A tyrosine on a strand is the only aromatic residue at this site on FliL, a flagellar protein from Negativicutes. The site also takes in loops and one face of a helix. The binder is a nanobody, numbered sequentially like the target rather than by an antibody scheme. Every structure and outcome here is a model's prediction, not a laboratory measurement.

Target: MHVMNKNAAQTEHRDPGVFVKLGDPKEGLIVNVGGVNTGRYLKIGVVLELSPDSVGKDGKIAPANETKILDAVLQVLRAKKAEDFDPSKQGALKINIKEEVNKAFGKDCVYEVYITTFVLQ

Starting nanobody: QVQLQESGGGLVQPGGSLRLSCAASGRIDNAGAMGWFRQAPGKGREFVASILLHNGRTDYTDSVKGRFTISRDNAKNTMYLQMNNLKPEDTATYYCARSLLYDLYIPPRLVDHWGQGTQVTVSS

Predicted complex (target, then binder):
């Protein structure tokens, strides 16, 4: 079980965001770690809680924005070394993901990042 | 859950063209990648081409660049390999592949689903 940081400048009065699970429903994201053909692969479950005004009225992300989000997250993950995925560093990873997704959107759209599963091989 | 079936192989003369199709029987979302591999007699399966499903980027092994084109028709749940200017060294059984890996190079061990294969023979 991963403990989420609930103290990140949150108030109890903020409306809940829209939750978006990235990648395959079962397997999440599987990426190469530490460069092409290193033999190391990360399987990670990433869920983004996005502000409601960052999604369409149907609660769905436009396909072009989904591509931007995935590319931003994949860029963060591929740039990391194996030691950066130590469980003690998951807070830093969440911050990097939040920053890169917000940058890709051009606004502060990410309320929170959740890591639901994590396997480094 | 997902089954892949290749078609479009055959016998063709050097310089000829073929288009391979890979039909999927189950739903394929935009996660990960799909690709084509080939295997000549007595050799291992080698990477030919790939496409990342979420953004459409492609890659090819050097020996087929400029001659082969991978593409996908989401509405028909089908992937294609257009093969032009075929050479005898392209003779092989061609396999389509599905991987949840978000990388253009797909090691065979990370392929989640293989097709049954279709034979391509380039001979005068």
């Amino acid at each position: 079980m991963h403990v989420m940081n609930k103290n990140a400048a949150q108030t109890e009065h903020r409306d809940p965001g829209v939750f978006v699970k990235l990648g395959d429903p079962k397997e999440g994201l599987i990426v190469n770690v530490g460069g092409v053909n290193t033999g190391r692969y990360l399987k990670i479950g990433v869920v983004l809680e996005l502000s409601p005004d960052s999604v369409g009225k149907d609660g769905k992300i436009a396909p072009a924005n989904e591509t931007k989000i995935l590319d931003a997250v994949l860029q963060v993950l591929r740039a990391k070394k194996a030691e950066d995925f130590d469980p003690s560093k998951q807070g830093a990873l969440k911050i990097n993901i939040k920053e890169e997704v917000n940058k890709a959107f051009g606004k502060d759209c990410v309320y929170e990042v959740y890591i639901t599963t994590f396997v480094l091989q | 859950q997902v089954q892949l079936q290749e078609s479009g192989g055959g016998l063709v003369q050097p310089g000829g063209s073929l288009r391979l199709s890979c039909a999927a029987s189950g739903r394929i979302d935009n996660a990960g990648a799909m690709g084509w591999f080939r295997q000549a007699p007595g050799k291992g399966r080698e990477f030919v081409a790939s496409i990342l499903l979420h953004n459409g980027r492609t890659d090819y092994t050097d020996s087929v660049k400029g001659r082969f084109t991978i593409s996908r028709d989401n509405a028909k749940n089908t992937m294609y390999l257009q093969m032009n200017n075929l050479k005898p060294e392209d003779t092989a059984t061609y396999y389509c592949a599905r991987s949840l890996l978000y990388d253009l190079y797909i090691p065979p061990r990370l392929v989640d689903h293989w097709g049954q294969g279709t034979q391509v023979t380039v001979s005068s």

Initially, the binder's CDR1 lies by target D24, CDR2 meets the helix around D71, and CDR3 runs along the strand from L29 to N32. Each design is compared with its parent, the best so far, which stays unless replaced.

Q: What does N55→R do in CDR2?

A: It ranks lower. Asparagine hydrogen-bonds to target D71, whereas arginine packs against it and forms a salt bridge. The charges match, so perhaps the longer side chain fits poorly.

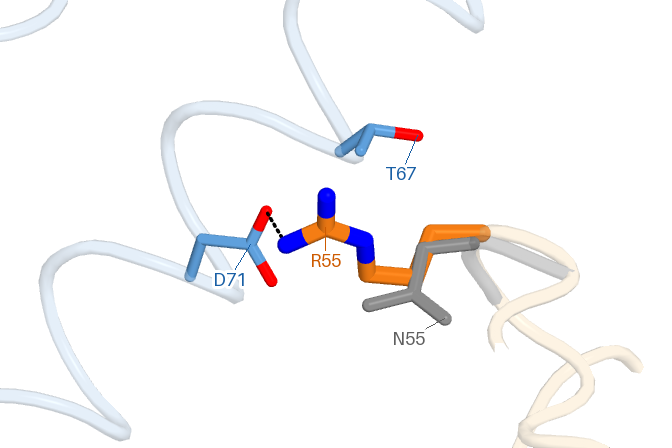
N55→R beside target T67 and D71, with the old side chain gray, the new orange and target residues blue. The close-ups each come from a single predicted structure, whose polar contacts are dashed; the text follows the consensus of the predictions, so the two can differ.

Q: And next door, H54→T?

A: The modelled interaction gets much weaker. Threonine still touches target L70 and hydrogen-bonds to D71, but the backbone hydrogen bond to T67 disappears. A small, branched residue may cover this helix less well than a ring.

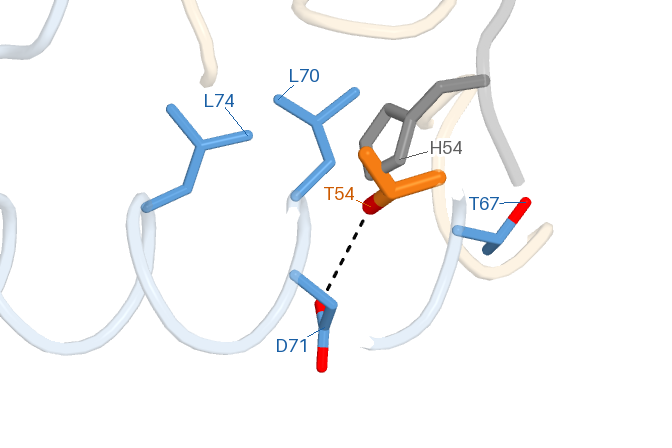
H54→T with target T67, L70, D71 and L74.

Q: How does L100→N fare in CDR3?

A: It is predicted to be harmful. Leucine rests against target D24 and E27; asparagine reaches only E27, and binder D103 loses its hydrogen bond to target N32. Nonpolar packing seems useful even beside acidic residues.

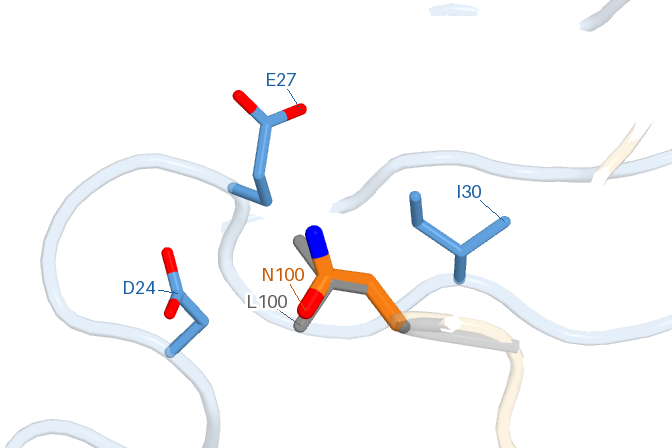
L100→N with target D24, E27 and I30.

Q: What comes of D29→N/D103→E/Y105→L?

A: This design ranks higher and becomes the parent. In CDR1, N29 replaces a like-charge encounter with target D24 by a hydrogen bond. D103 hydrogen-bonded to target N32; the longer E103 packs on it, bonds to its backbone and forms a salt bridge with R78. Binder position 105 makes no lasting contact either way. No single substitution can take the credit.

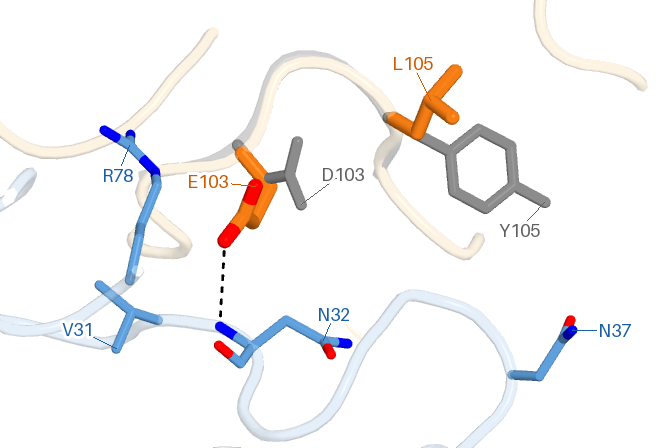
D103→E/Y105→L with target V31, N32, N37 and R78.

Q: What about L101→F in CDR3?

A: It is predicted to be harmless, without a gain. Phenylalanine keeps leucine's packing on target I30 and V31 and adds N32. Either hydrophobic side chain apparently suits this strand.

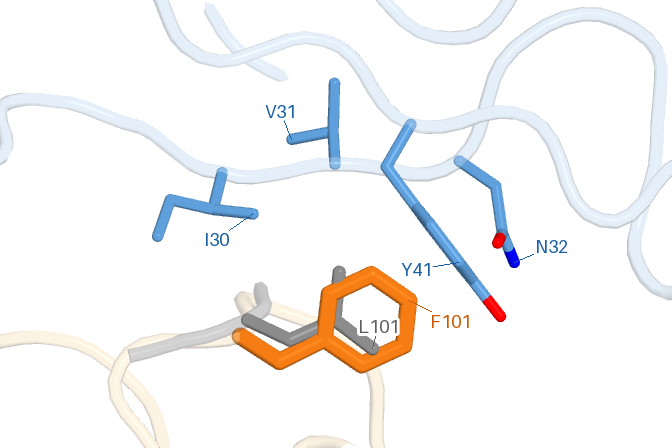
L101→F with target I30, V31, N32 and Y41.

Q: How does N55→H compare?

A: It is inferior by the score. Asparagine's hydrogen bond to target D71 goes, and histidine only grazes T67 and D71. As with arginine, extra size may be awkward here.

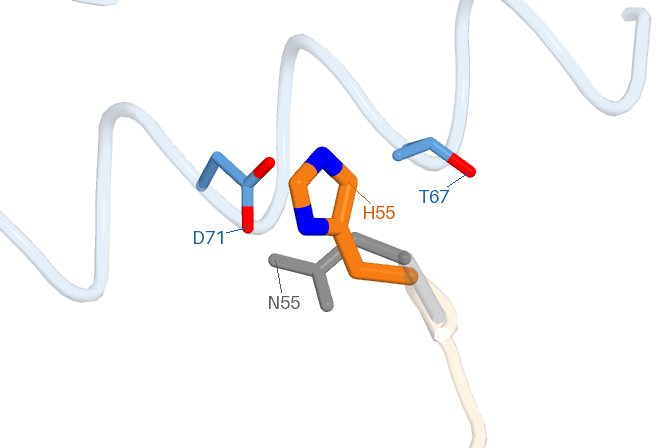
N55→H with target T67 and D71.

Q: What happens with L110→M, late in CDR3?

A: The modelled interaction gets stronger, making this the new parent. Both residues pack against target Y41, so the contacts leave the gain unexplained. Flexible methionine might settle better against the ring.

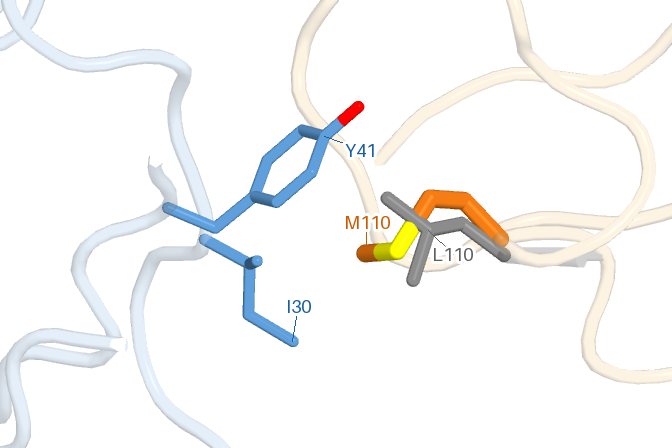
L110→M with target I30 and Y41.

Q: What is the effect of L101→R?

A: It is expected to reduce affinity. Arginine hydrogen-bonds to target N32 and retains I30 and Y41, but lets go of V31. Binder P107 gains contact with target V36, while L100, E103 and M110 lose their links to target D24, R78 and Y41, respectively. A long, charged residue seems to unsettle the loop.

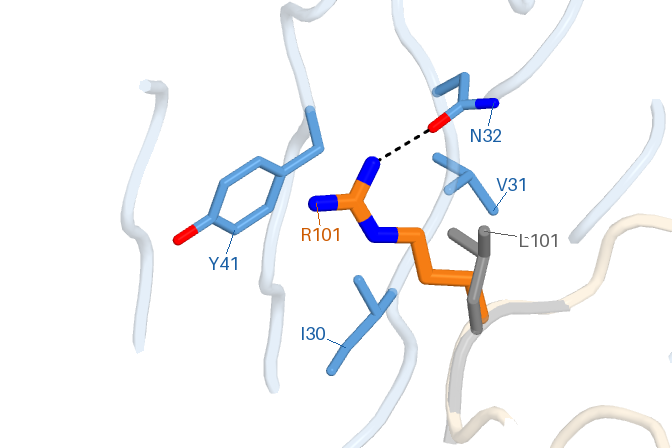
L101→R with target I30, V31, N32 and Y41.

Q: Where does Y102→F in CDR3 land?

A: It ranks about level. Phenylalanine keeps the packing on target L29 and L74 and the backbone pairing with I30. It exchanges L70 for G23 and loses the backbone hydrogen bond to R78. Tyrosine's hydroxyl looks dispensable.

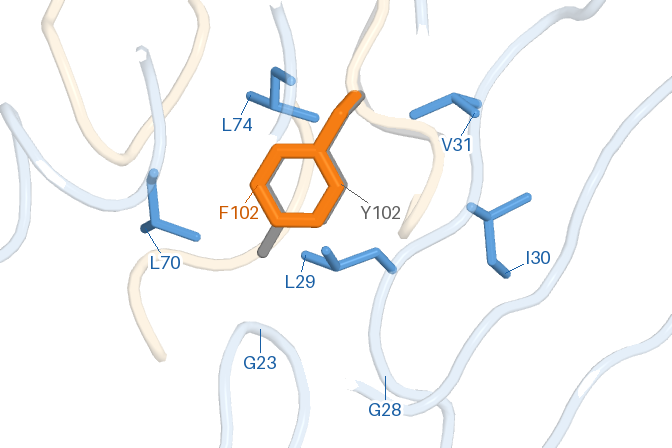
Y102→F with target G23, L29, I30, L70 and L74.

Q: And M110→F?

A: The predicted interaction hardly changes. Phenylalanine packs on target Y41 as methionine does, so pairing two aromatic rings brings no evident advantage.

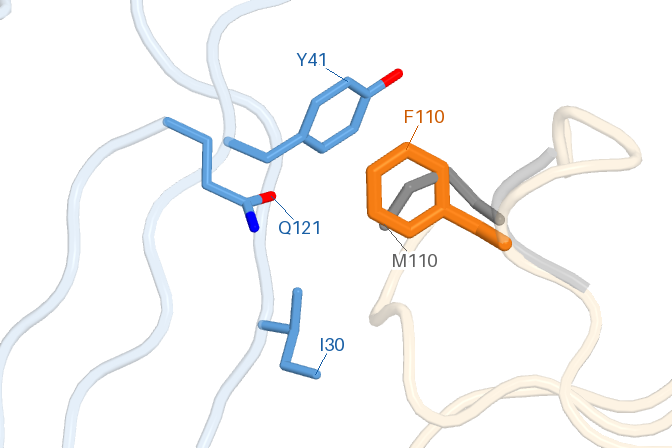
M110→F with target I30, Y41 and Q121.

Q: What follows from Y102→I?

A: The design ranks lower. Isoleucine preserves the hydrogen bonds to target I30 and R78 and packing on L29 and L74, trading L70 for V31. Binder L100 picks up target I30, but binder A31 leaves target D24 and E103 loses its bond to target N32. Since phenylalanine is tolerated, a flat ring probably fits best.

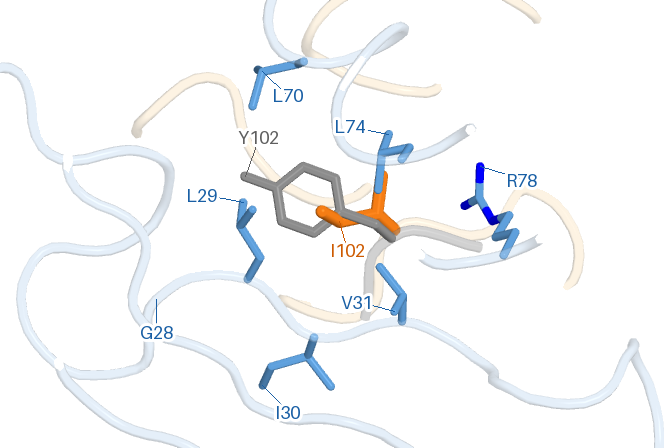
Y102→I with target L29, I30, V31, L70, L74 and R78.

Q: How does N55→Y/L101→Y/E103→G turn out?

A: It is far inferior by the score. Y55 spreads over target T67, D71 and L74, bonding to D71's backbone, while binder H54 loses its bond to D71. Y101 swaps target Y41 for N32. Glycine gives up E103's hold on target N32 and only brushes R78. The blame cannot be divided among the three.

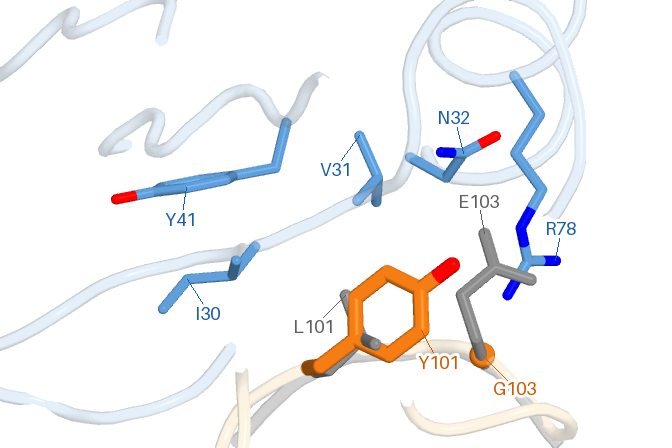
L101→Y/E103→G with target I30, V31, N32, Y41 and R78.

Q: What does E103→Q do?

A: It is predicted to be neutral. Glutamine merely skims target N32 and V36, without glutamate's hydrogen bond to N32 or salt bridge to R78. Those bonds may contribute less than their chemistry suggests.

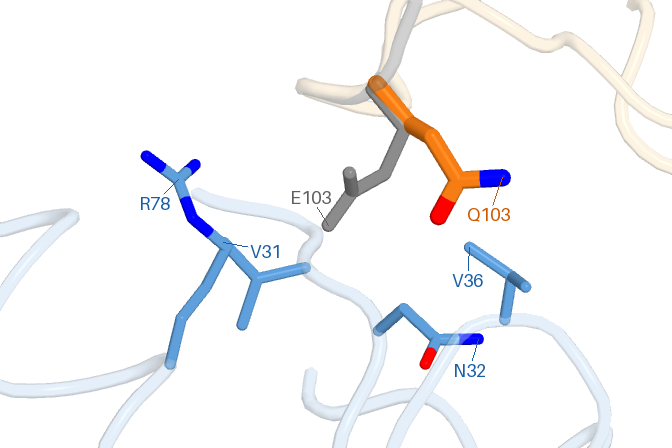
E103→Q with target V31, N32, V36 and R78.

Q: What about L101→P?

A: The modelled interaction weakens. Proline touches target I30 and Y41 but misses V31, as arginine did. Binder E103 shifts from target N32 and R78 to V36 and Y41. Proline's short, rigid ring may both reduce coverage and reshape the loop.

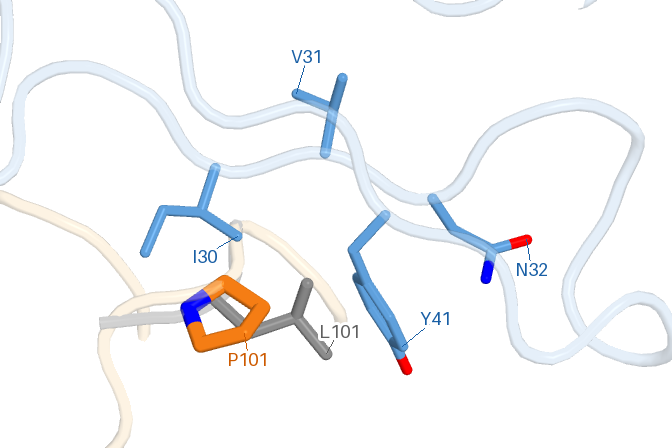
L101→P with target I30, V31, N32 and Y41.

Q: How does N29→S fare in CDR1?

A: The ranking stays about the same. Serine hydrogen-bonds to target D24 as asparagine does, although binder E103 loses its bond to target N32's backbone. Either small, neutral donor appears adequate.

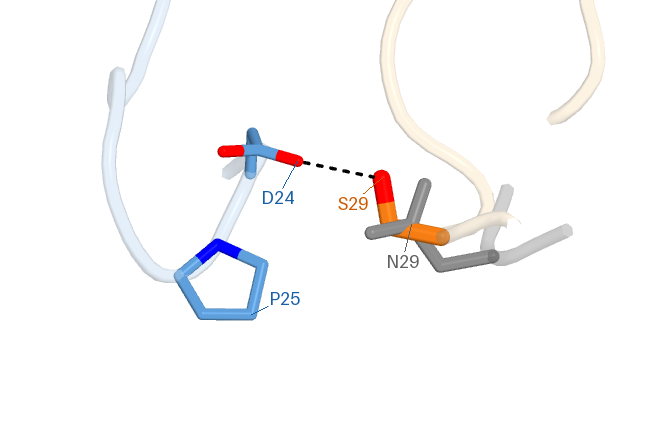
N29→S with target D24 and P25.

Q: What is the result of H54→Y?

A: It is expected to enhance affinity, and it becomes the parent. Tyrosine keeps histidine's hydrogen bonds to target T67 and D71 and extends the packing from L70 to T67, D71 and L74. Broader coverage of the helix plausibly outweighs the loss of binder N55's bond to target D71.

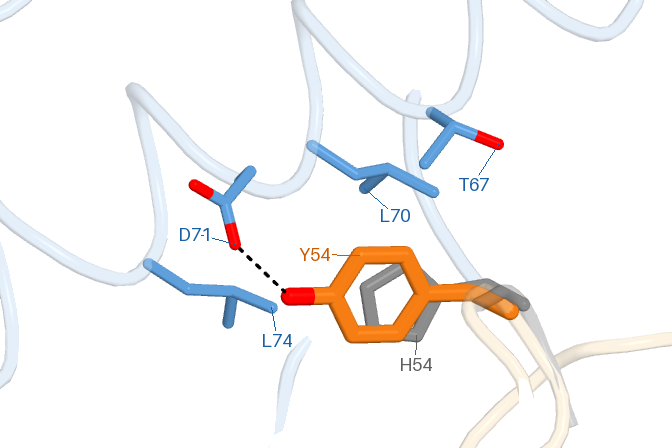
H54→Y with target T67, L70, D71 and L74.

Q: What happens with Y54→N/Y102→S/E103→L?

A: It ranks far lower. The model cannot place this binder reliably, so its contacts are unknown. Both rings that packed on target L74 are gone, as is the glutamate beside R78. Lost packing is a plausible cause, but no substitution is isolated.

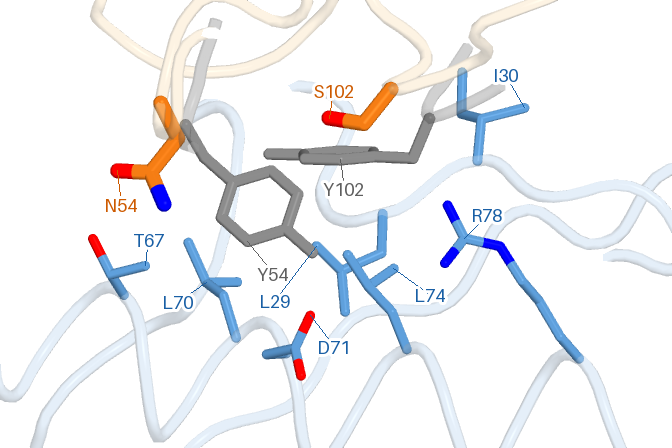
Y54→N/Y102→S laid onto the parent's pose, with target L29, I30, T67, L70, D71, L74 and R78.

Q: And E103→F?

A: It is predicted to be very harmful. The pose shifts, and phenylalanine finds no stable contact in place of glutamate's with target N32 and R78. Binder Y102 and R109 lose hydrogen bonds to target R78 and Y41, respectively. With glutamine tolerated, hydrophobic bulk is a likelier problem than lost charge.

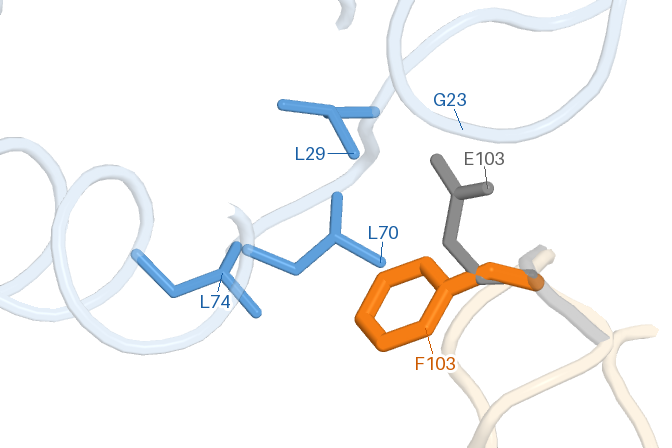
E103→F with the parent laid onto the new pose, beside target G23, L29, L70 and L74.

The best design overall carries D29→N/H54→Y/D103→E/Y105→L/L110→M. It ranks far above the start, with a confidently predicted interface.

Final nanobody: QVQLQESGGGLVQPGGSLRLSCAASGRINNAGAMGWFRQAPGKGREFVASILLYNGRTDYTDSVKGRFTISRDNAKNTMYLQMNNLKPEDTATYYCARSLLYELLIPPRMVDHWGQGTQVTVSS

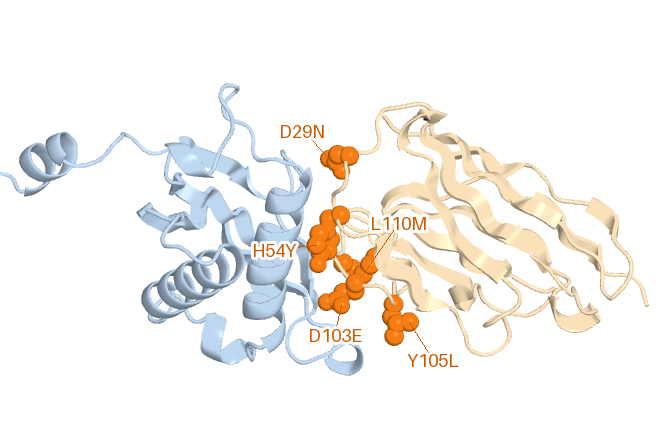
The final complex, target pale blue and binder pale orange, with side chains that differ from the start as orange spheres.

For this target, the predictions favor two aromatic rings: tyrosine at binder position 54 across the helix from T67 to L74, and tyrosine or phenylalanine at 102, against target L29 and L74 with its backbone paired to I30. Around them, they favor leucine at binder 100 by target D24 and E27, leucine or phenylalanine at 101 on target I30 and V31, and methionine or phenylalanine at 110 against target Y41.

At the polar edges, glutamate and glutamine do equally well at binder 103, as do asparagine and serine at 29, facing target D24. Asparagine is the best residue tried at 55. The predictions argue against threonine at 54, arginine or histidine at 55, asparagine at 100, arginine or proline at 101, isoleucine at 102 and phenylalanine at 103.